Client: The target is phosphoribosylformylglycinamidine synthase subunit PurS, from Alphaproteobacteria.

Target sequence: MTSEETTFRFKVEVVLKNGVLDPQGEAIKQSININRLGNVLEAKQGKLFELSVSSKNIEYAIKDVEKICSDLLTNSVIEDYKYYEVSE

Starting nanobody: QVQLQESGGGLVQTGGSLRLSCKASGRTSSIGTTAWSRQAPGKQREFVASITRVVDKTYYSGSVKGRFTVSRDNAKETVYLQMNDLKPEDSAVYYCAATRYYDTMNDLDDYDYWGRGTQVTVSS

This is the structural model for those sequences.
């Protein structure tokens, strides 16, 4: 790392694509209803990642985040991701 | 807070062109993606086009692809929609919207800030 790099922070949200089976979400919905915790019509689960990226500028940081999301954090066949920069 | 103001709407003949502008003010550095949507009377609001702030990724609905072009000028905090080969079915109020997310393309529920809209009317 050089002294010219800045830390950029991101939050990444990962969810299943529409139409993809979510057995864990279905099981959670059934458990909520069986335990009388409410009348939940749909439950979907996802993942949240917080990334701190050292990069020359925001443009390079975004390219790194997109590669991390597509190559590591998601299966692009069944999942979508969304992300945004966290400002201090 | 982010504020959005559309301009450039009007009346145009079939086959004509218009260019819409969406000027952003306030905390504009928090914008990740800007989108255009439209709503005709009696119809649901529909996604038209979007552009990301930093990397210039663009996305278009199928009904406008090849005819409309979205672009941005970050120095002016302005996003443009160039509409060519306009058709009567393009008549609608066009809205500008903004979200923090960089990869939100056509899910209008992810857009937090909305302009007041500008009317586009395409005559036969």
């Amino acid at each position: 790392m050089t002294s010219e790099e800045t830390t950029f922070r991101f939050k990444v949200e990962v969810v299943l694509k529409n139409g993809v089976l979510d057995p864990q979400g279905e099981a959670i919905k059934q458990s909520i209803n069986i335990n009388r915790l409410g009348n939940v019509l749909e439950a979907k689960q996802g993942k949240l990642f917080e990334l701190s990226v050292s990069s020359k500028n925001i443009e390079y940081a975004i390219k790194d985040v997109e590669k991390i999301c597509s190559d590591l954090l998601t299966n692009s066949v069944i999942e979508d991701y969304k992300y945004y920069e966290v400002s201090e | 807070q982010v504020q959005l103001q559309e301009s450039g709407g009007g009346l145009v003949q079939t086959g004509g062109s218009l260019r819409l502008s969406c000027k952003a003010s306030g905390r504009t550095s928090s914008i990740g993606t800007t989108a255009w949507s439209r709503q005709a009377p009696g119809k649901q609001r529909e996604f038209v086009a979007s552009i990301t702030r930093v990397v210039d990724k663009t996305y278009y609905s199928g009904s406008v692809k090849g005819r409309f072009t979205v672009s941005r000028d970050n120095a002016k905090e302005t996003v443009y929609l160039q509409m060519n080969d306009l058709k009567p079915e393009d008549s609608a109020v066009y809205y500008c919207a903004a979200t923090r997310y960089y990869d939100t393309m056509n899910d209008l529920d992810d857009y937090d800030y909305w302009g007041r809209g500008t009317q586009v009317t395409v005559s036969s």

Consultant: Every structure and outcome here comes from computer prediction, with nothing measured at the bench.

Client: Numbering sequentially along each chain, what does D103N do in the binder's CDR3 loop?

Consultant: Asp103 sits near the target's Glu66, which is also negative. The mutant is predicted to bind better and becomes the template. Asn103 hydrogen-bonds to the backbone of target Tyr81 and Tyr83, and binder Tyr102 gains a hydrogen bond to target Glu85. The neutral amide probably relieves repulsion while adding a donor that suits the target's strand.

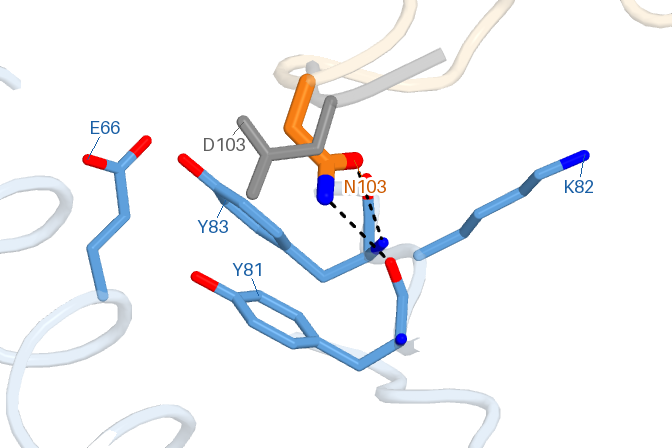
D103N near target Glu66, Tyr81 and Tyr83, with the old side chain gray, the new one orange and target residues blue. Dashes in these pictures mark polar contacts in a single prediction; the text counts only contacts that most of the models share.

Client: What about R27E+R100F+Y102T+D110I?

Consultant: Arg27, in CDR1, grazes target Ser87, Arg100 rests on target Tyr84, and Asp110 forms a salt bridge with target Lys82. Tyr102 contacts target Ile62, Tyr83 and Glu85. This mutant is a far poorer predicted binder. It cannot be placed reliably on the target, so its contacts are unknown; losing a ring and a salt bridge together may be responsible.

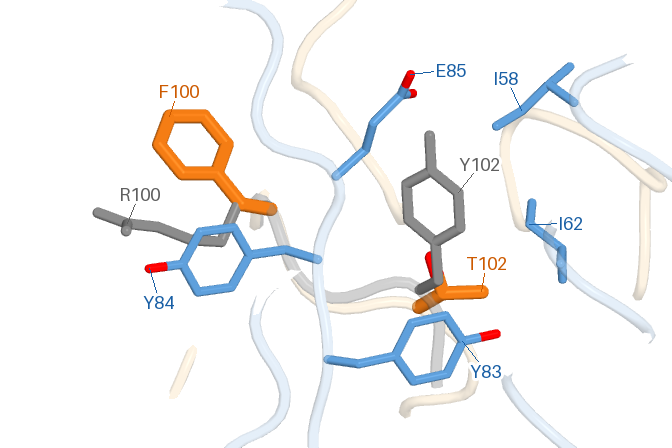
Y102T and R100F laid onto the template's pose, beside target Ile62, Tyr83, Tyr84 and Glu85.

Client: And D56G+R100K?

Consultant: Asp56, in CDR2, has no lasting target contact, while Arg100 lies against target Tyr84. The pair is predicted to boost binding, and both changes enter the template. Gly56 stays out of contact and Lys100 keeps the same partner. Binder Val55 now meets target Ile62, and binder Tyr102 reaches target Tyr84. The loops may settle more snugly, though neither change can be credited alone.

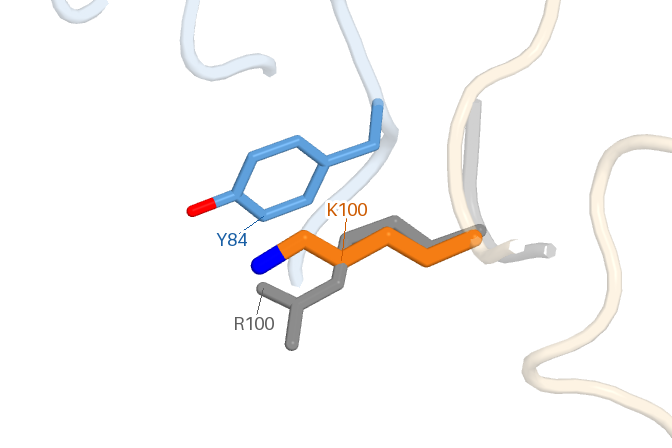
R100K beside target Tyr84.

Client: How does K100V+Y101L+N103I+M105G fare?

Consultant: Tyr101 hydrogen-bonds to target Glu13 and lies across target Lys82, Tyr83 and Tyr84. Lys100 touches target Tyr84, Asn103 holds the target backbone, and Met105 has no regular partner. The mutant is predicted to bind far worse. The binder shifts, with Val100 out of contact, Leu101 touching only target Tyr84, Ile103 on target Lys82 and Gly105 brushing target Asp80. These hydrocarbon side chains cannot replace the lost hydrogen bonds, which probably contributes.

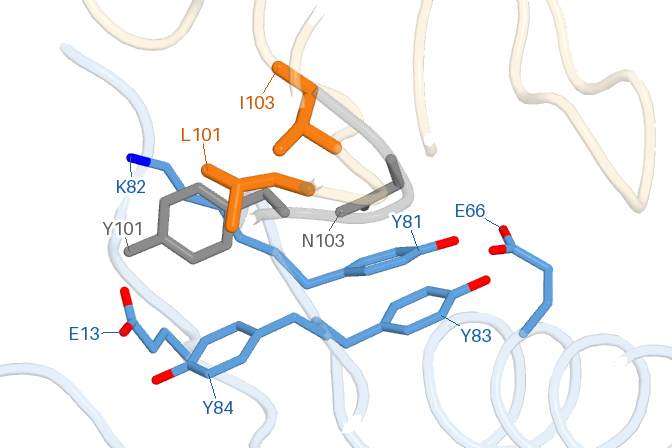
Y101L and N103I with target Glu13, Glu66 and Tyr81 through Tyr84.

Client: What happens with K100I+Y101V?

Consultant: Lys100 leans on target Tyr84, and Tyr101 spans from that strand to target Glu13. These changes are predicted to diminish binding. Ile100 only skims target Tyr83 and Tyr84, and Val101 keeps just target Lys82. Valine seems too short to cover the tyrosine's surface, and it has no hydroxyl.

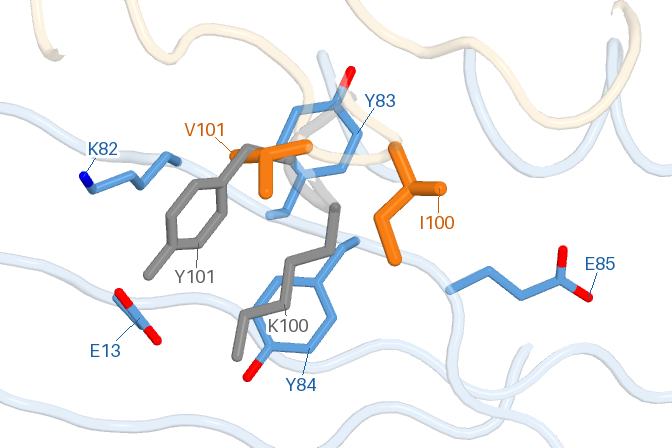
Y101V and K100I with target Glu13 and Lys82 through Glu85.

Client: And K100R+N103R?

Consultant: Lys100 contacts target Tyr84, and Asn103 bonds to the backbone of target Tyr81 and Tyr83. The result is a much poorer predicted binder. Both arginines touch those same neighbors, but the hydrogen bonds from position 103 disappear. Since earlier templates carry Arg100, suspicion falls more on Arg103, which may be too long to bond there.

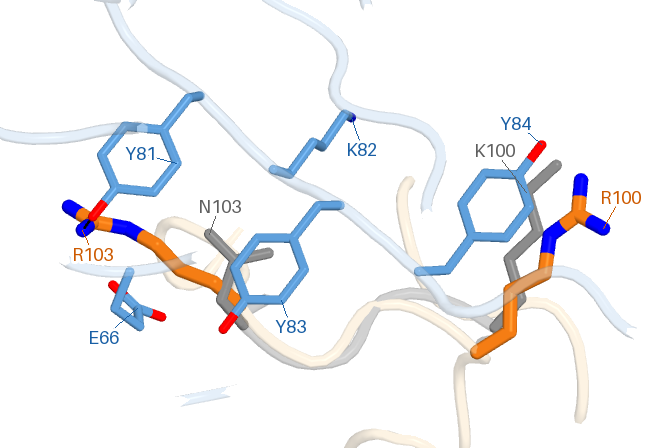
N103R and K100R near target Glu66 and Tyr81 through Tyr84.

Client: What does V55L+Y102F do?

Consultant: Val55 touches Ile62 on the target's helix. Tyr102 contacts target Ile62, Tyr83 and Tyr84 and hydrogen-bonds to target Glu85. Predicted binding is about the same, so the template stays. Leu55 adds target Glu59 and Lys63. Phe102 loses the bond to Glu85, but reaches target Phe10 and keeps the backbone-to-backbone hydrogen bond with target Tyr83. Extra packing may offset the missing hydroxyl.

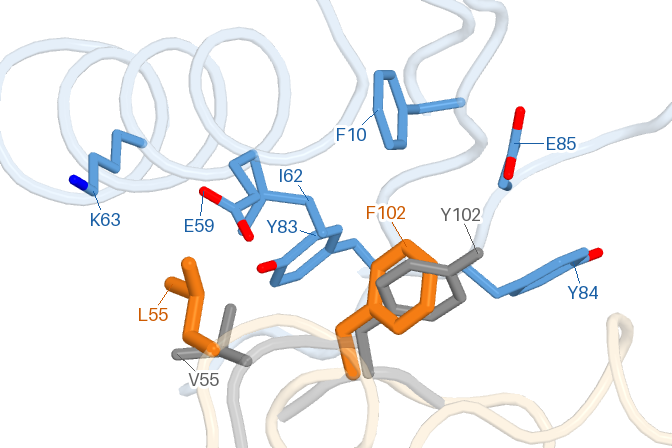
Y102F and V55L among target Phe10, Glu59, Ile62, Lys63, Tyr83 and Glu85.

Client: What about D112G alone?

Consultant: Asp112 is in CDR3 but has no persistent target contact. The mutant is predicted to bind about as well as the template and is not kept. Gly112 is also out of contact, so this side chain appears to matter little.

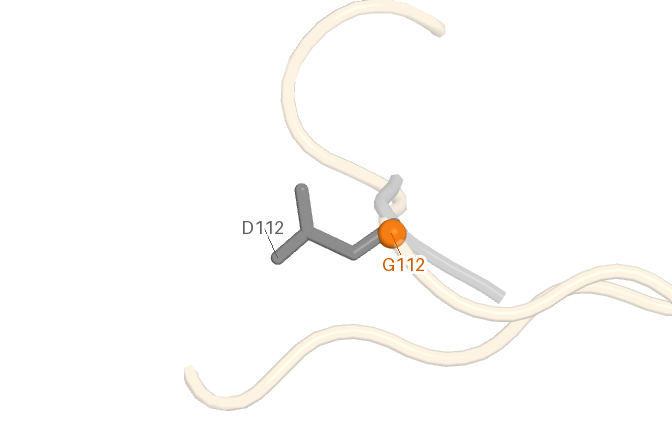
D112G, with no target residue near enough to draw.

Client: And Y101R+Y102K?

Consultant: Both tyrosines lie on the target strand around Tyr83, with Tyr101 extending to target Glu13 and Tyr102 to target Ile62 and Glu85. Replacing them is predicted to diminish binding sharply. No dependable pose emerges. Despite the nearby glutamates, flexible positive side chains apparently cannot stand in for the pair of broad rings.

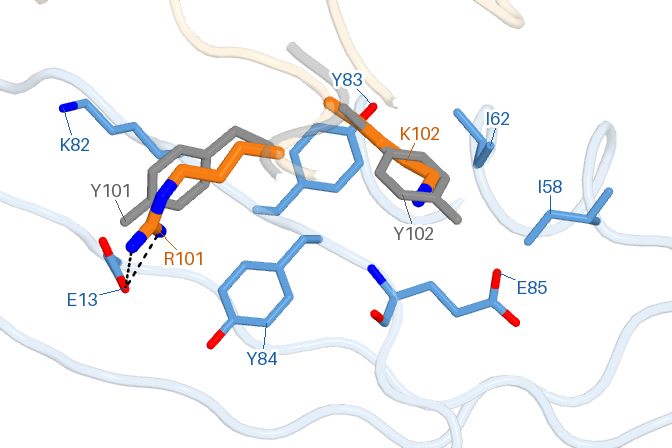
Y102K and Y101R with target Glu13, Ile62 and Lys82 through Glu85.

Client: How about Y101L+T104V?

Consultant: Tyr101 bonds to target Glu13 and covers the strand, whereas Thr104 just brushes target Lys82. This is a far poorer predicted binder. Leu101 retains target Lys82 and Tyr84 but loses Glu13 and Tyr83, and Val104 has no stable partner. The missing tyrosine is the likelier cause, suggesting that hydrophobicity alone is insufficient there.

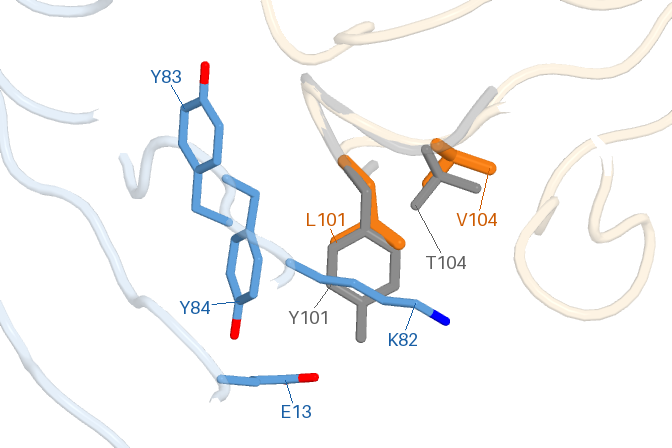
Y101L and T104V beside target Glu13, Lys82, Tyr83 and Tyr84.

Client: What comes of K100R+Y102D+D107K+D110R?

Consultant: Lys100 meets target Tyr84, and Tyr102 links the target's helix and strand. Asp110 pairs with target Lys82, which Asp107 grazes. The mutant is predicted to bind much worse. Asp102 holds only target Tyr83, Lys107 is out of contact, and binder Val54 and Val55 leave target Ile62. Arg100 gains a hydrogen bond to target Tyr84 and Arg110 pairs with target Asp80 instead, but these probably cannot repay the lost nonpolar packing.

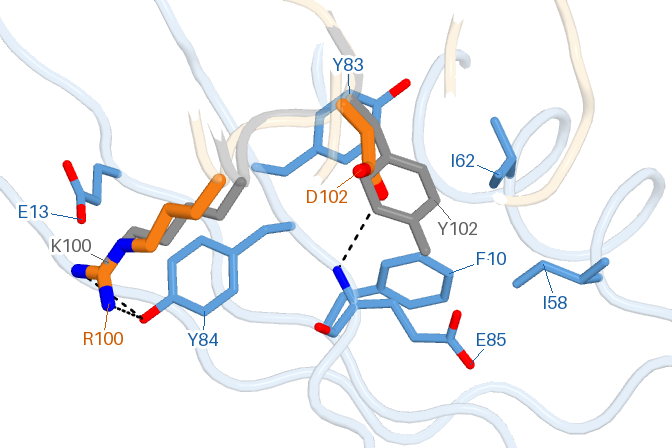
Y102D and K100R with target Ile58, Ile62, Tyr83, Tyr84 and Glu85.

Client: And S29F?

Consultant: Ser29, in CDR1, makes no sustained contact with the target. Predicted binding is essentially unchanged, and the template stands. Phe29 finds no partner either, so the added ring presumably has nothing to grip.

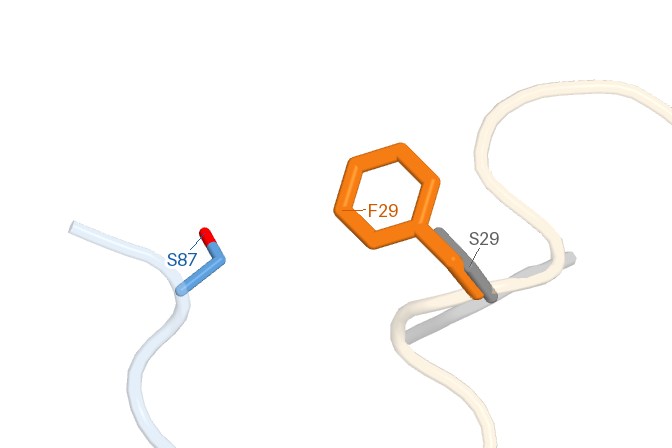
S29F with target Ser87.

Client: What about T99S+Y102F+M105K+D112G?

Consultant: Of these binder residues, only Tyr102 steadily engages the target, at Ile62 and Tyr83 through Glu85. The mutant is a better predicted binder and becomes the template. Phe102 keeps the backbone bond to target Tyr83 and adds target Ile58, while giving up the Tyr84 contact and the hydrogen bond to Glu85. Binder Val54 gains target Glu59, and binder Val55 loses target Ile62. Ser99, Lys105 and Gly112 remain out of contact. Phenylalanine may suit the helix's isoleucines, but Y102F is neutral alongside V55L, as is D112G alone, so the contacts do not fully explain the gain.

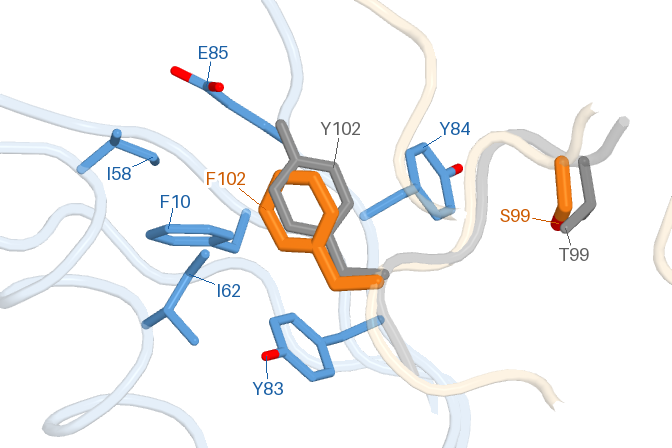
Y102F and T99S with target Phe10, Ile58, Ile62 and Tyr83 through Glu85.

Client: How does Y101W+N103Q compare?

Consultant: Tyr101 hydrogen-bonds to target Glu13, and Asn103 to the target backbone. The mutant is predicted to bind worse. The binder moves, with Trp101 covering the same residues without the hydrogen bond, and Gln103 merely resting on target Lys82. Even related side chains seem to miss the geometry these bonds require.

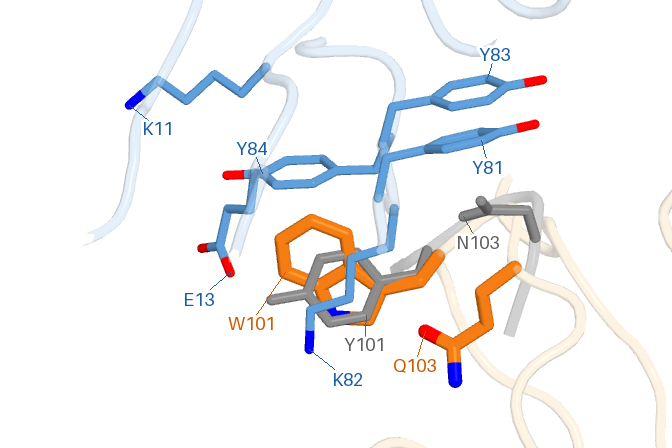
Y101W and N103Q near target Lys11, Glu13 and Tyr81 through Tyr84.

Client: And R27K+N103Q?

Consultant: In this template Arg27 hydrogen-bonds to target Ser87, while Asn103 holds the strand's backbone. The changes are predicted to diminish binding greatly. Lys27 loses contact, and Gln103 bonds to target Glu66 instead of the backbone. A salt bridge from binder Asp107 to target Lys82 also goes. Glutamine's extra carbon may misplace the amide, though the loss at position 27 could contribute.

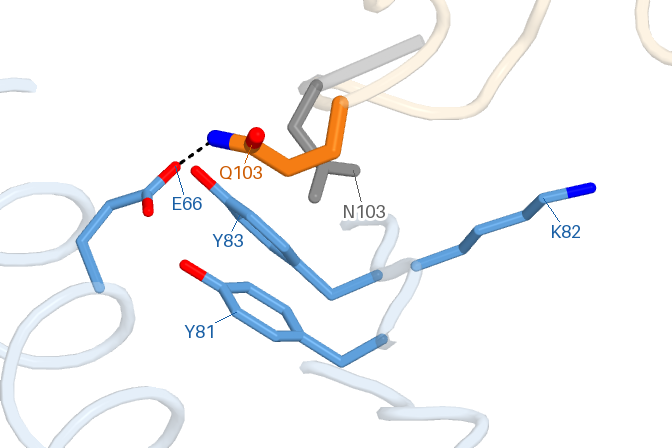
N103Q beside target Glu66, Tyr81, Lys82 and Tyr83.

Client: What does R27N+Y101S do?

Consultant: Arg27 bonds to target Ser87, and Tyr101 stretches from target Glu13 across the strand. This mutant is predicted to bind far worse. Asn27 is out of contact. Ser101 bonds to the backbone of target Tyr83, but binder Asn103 loses its own bond there. A small hydroxyl-bearing residue probably cannot supply the ring's reach and packing.

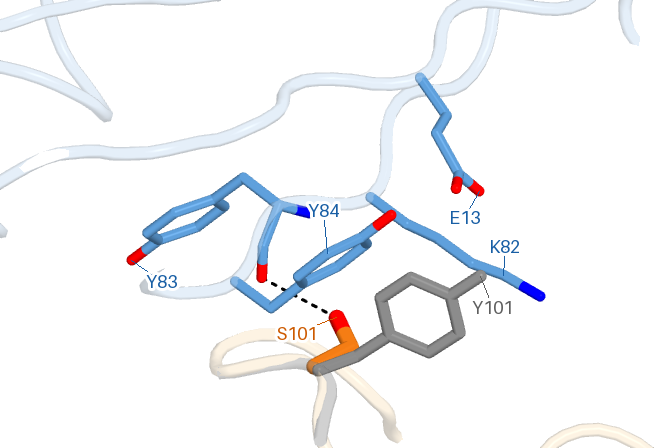
Y101S with target Glu13, Lys82, Tyr83 and Tyr84.

Client: How about F102Y+N103A?

Consultant: Phe102 touches target Ile58, Ile62, Tyr83 and Glu85, and Asn103 bonds to the target backbone. The pair makes a poorer predicted binder. Tyr102 keeps only target Ile62 and Tyr83, and Ala103 touches target Tyr81 and Tyr83 without hydrogen bonds. The missing amide is a plausible cause, although restoring tyrosine may also cost something.

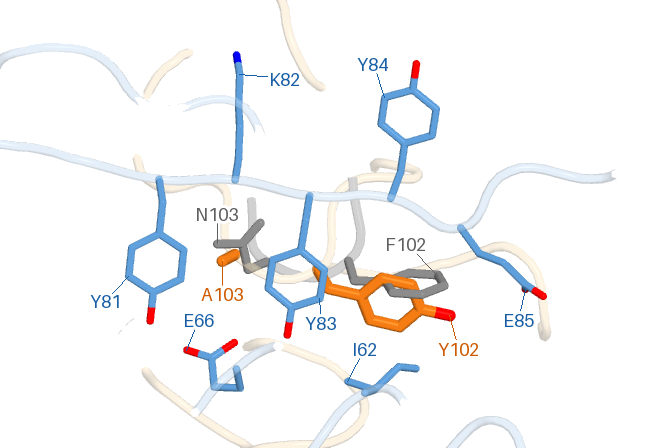
F102Y and N103A with target Ile62, Glu66 and Tyr81 through Glu85.

Client: And N103W by itself?

Consultant: Asn103 offers its amide to the backbone of target Tyr81 and Tyr83. This single change is predicted to diminish binding severely. Trp103 lies against both residues and makes a backbone-to-backbone bond with target Tyr83, but the side-chain bonds vanish, and binder Val54 and Phe102 lose target Ile58. Asparagine itself matters here, probably because it is both compact and polar.

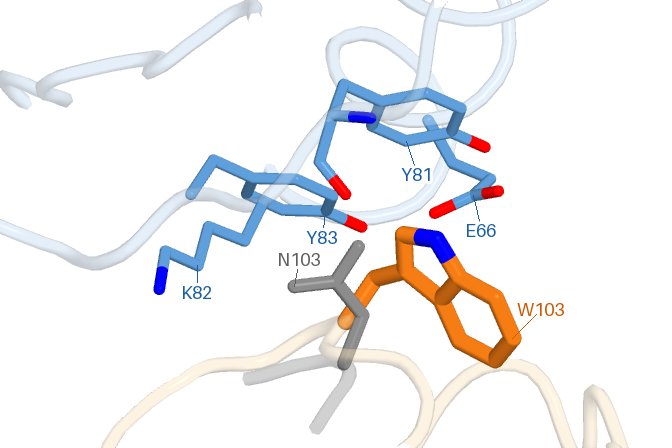
N103W near target Glu66, Tyr81, Lys82 and Tyr83.

Client: What happens with V55T+F102Y+N103A+D107N?

Consultant: Val55 has no firm contact in this template. Phe102 spans the target's helix and strand, Asn103 bonds to the strand, and Asp107 pairs with target Lys82. The mutant is a far poorer predicted binder. Thr55 skims target Ile62, Tyr102 trades target Ile58 and Glu85 for Tyr84, Ala103 lacks the hydrogen bonds, and Asn107 loses contact. The drop exceeds that of F102Y+N103A, perhaps through the lost salt bridge, though V55T could share the blame.

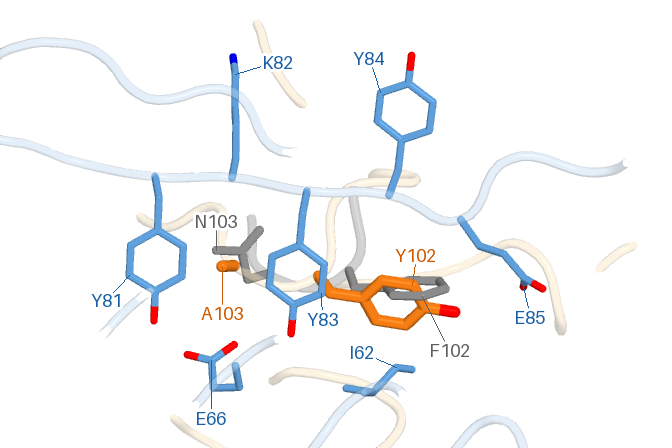
F102Y and N103A beside target Ile62, Tyr81, Lys82, Tyr83 and Tyr84.

Client: Which design comes out best overall?

Consultant: The template carrying D56G+T99S+R100K+Y102F+D103N+M105K+D112G. It is predicted to bind far better than the starting nanobody, and its interface is modelled with confidence.

Final sequence: QVQLQESGGGLVQTGGSLRLSCKASGRTSSIGTTAWSRQAPGKQREFVASITRVVGKTYYSGSVKGRFTVSRDNAKETVYLQMNDLKPEDSAVYYCAASKYFNTKNDLDDYGYWGRGTQVTVSS

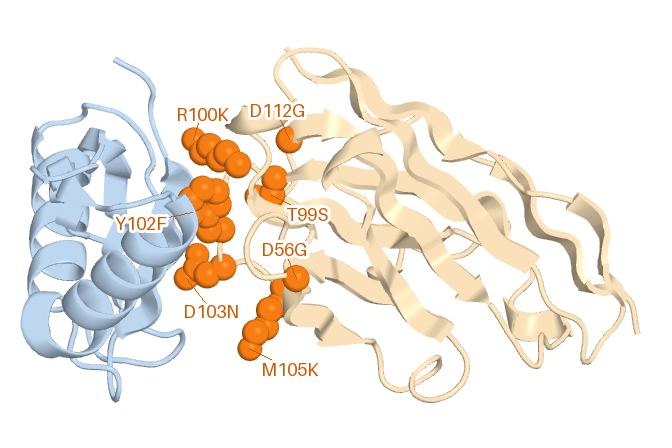
The whole final complex, with the target pale blue, the binder pale orange and side chains that differ from the start as orange spheres.

Client: So what does this target want from a binder?

Consultant: The predictions favor a CDR3 lying along the target strand from Tyr81 to Glu85, anchored by binder positions 101 to 103. At 101 they favor tyrosine, whose ring covers the strand while it hydrogen-bonds to target Glu13. At 102 they favor an aromatic ring against the target's helix, with the backbone bonded to target Tyr83; the best design has phenylalanine, though tyrosine also serves. The clearest preference is asparagine at 103, which bonds to the target backbone without placing a negative charge beside target Glu66.

Around that core, the best model has binder Asp107 and Asp110 paired with target Lys82, binder Val54 on the helix, binder Lys100 on target Tyr84 and binder Arg27 bonded to target Ser87, although no mutant isolates their contributions. The predictions disfavor aliphatic, small or charged replacements for the ring at 101, small or charged ones at 102, and longer, bulkier or nonpolar residues at 103. Lone changes at positions that do not touch the target show no predicted benefit.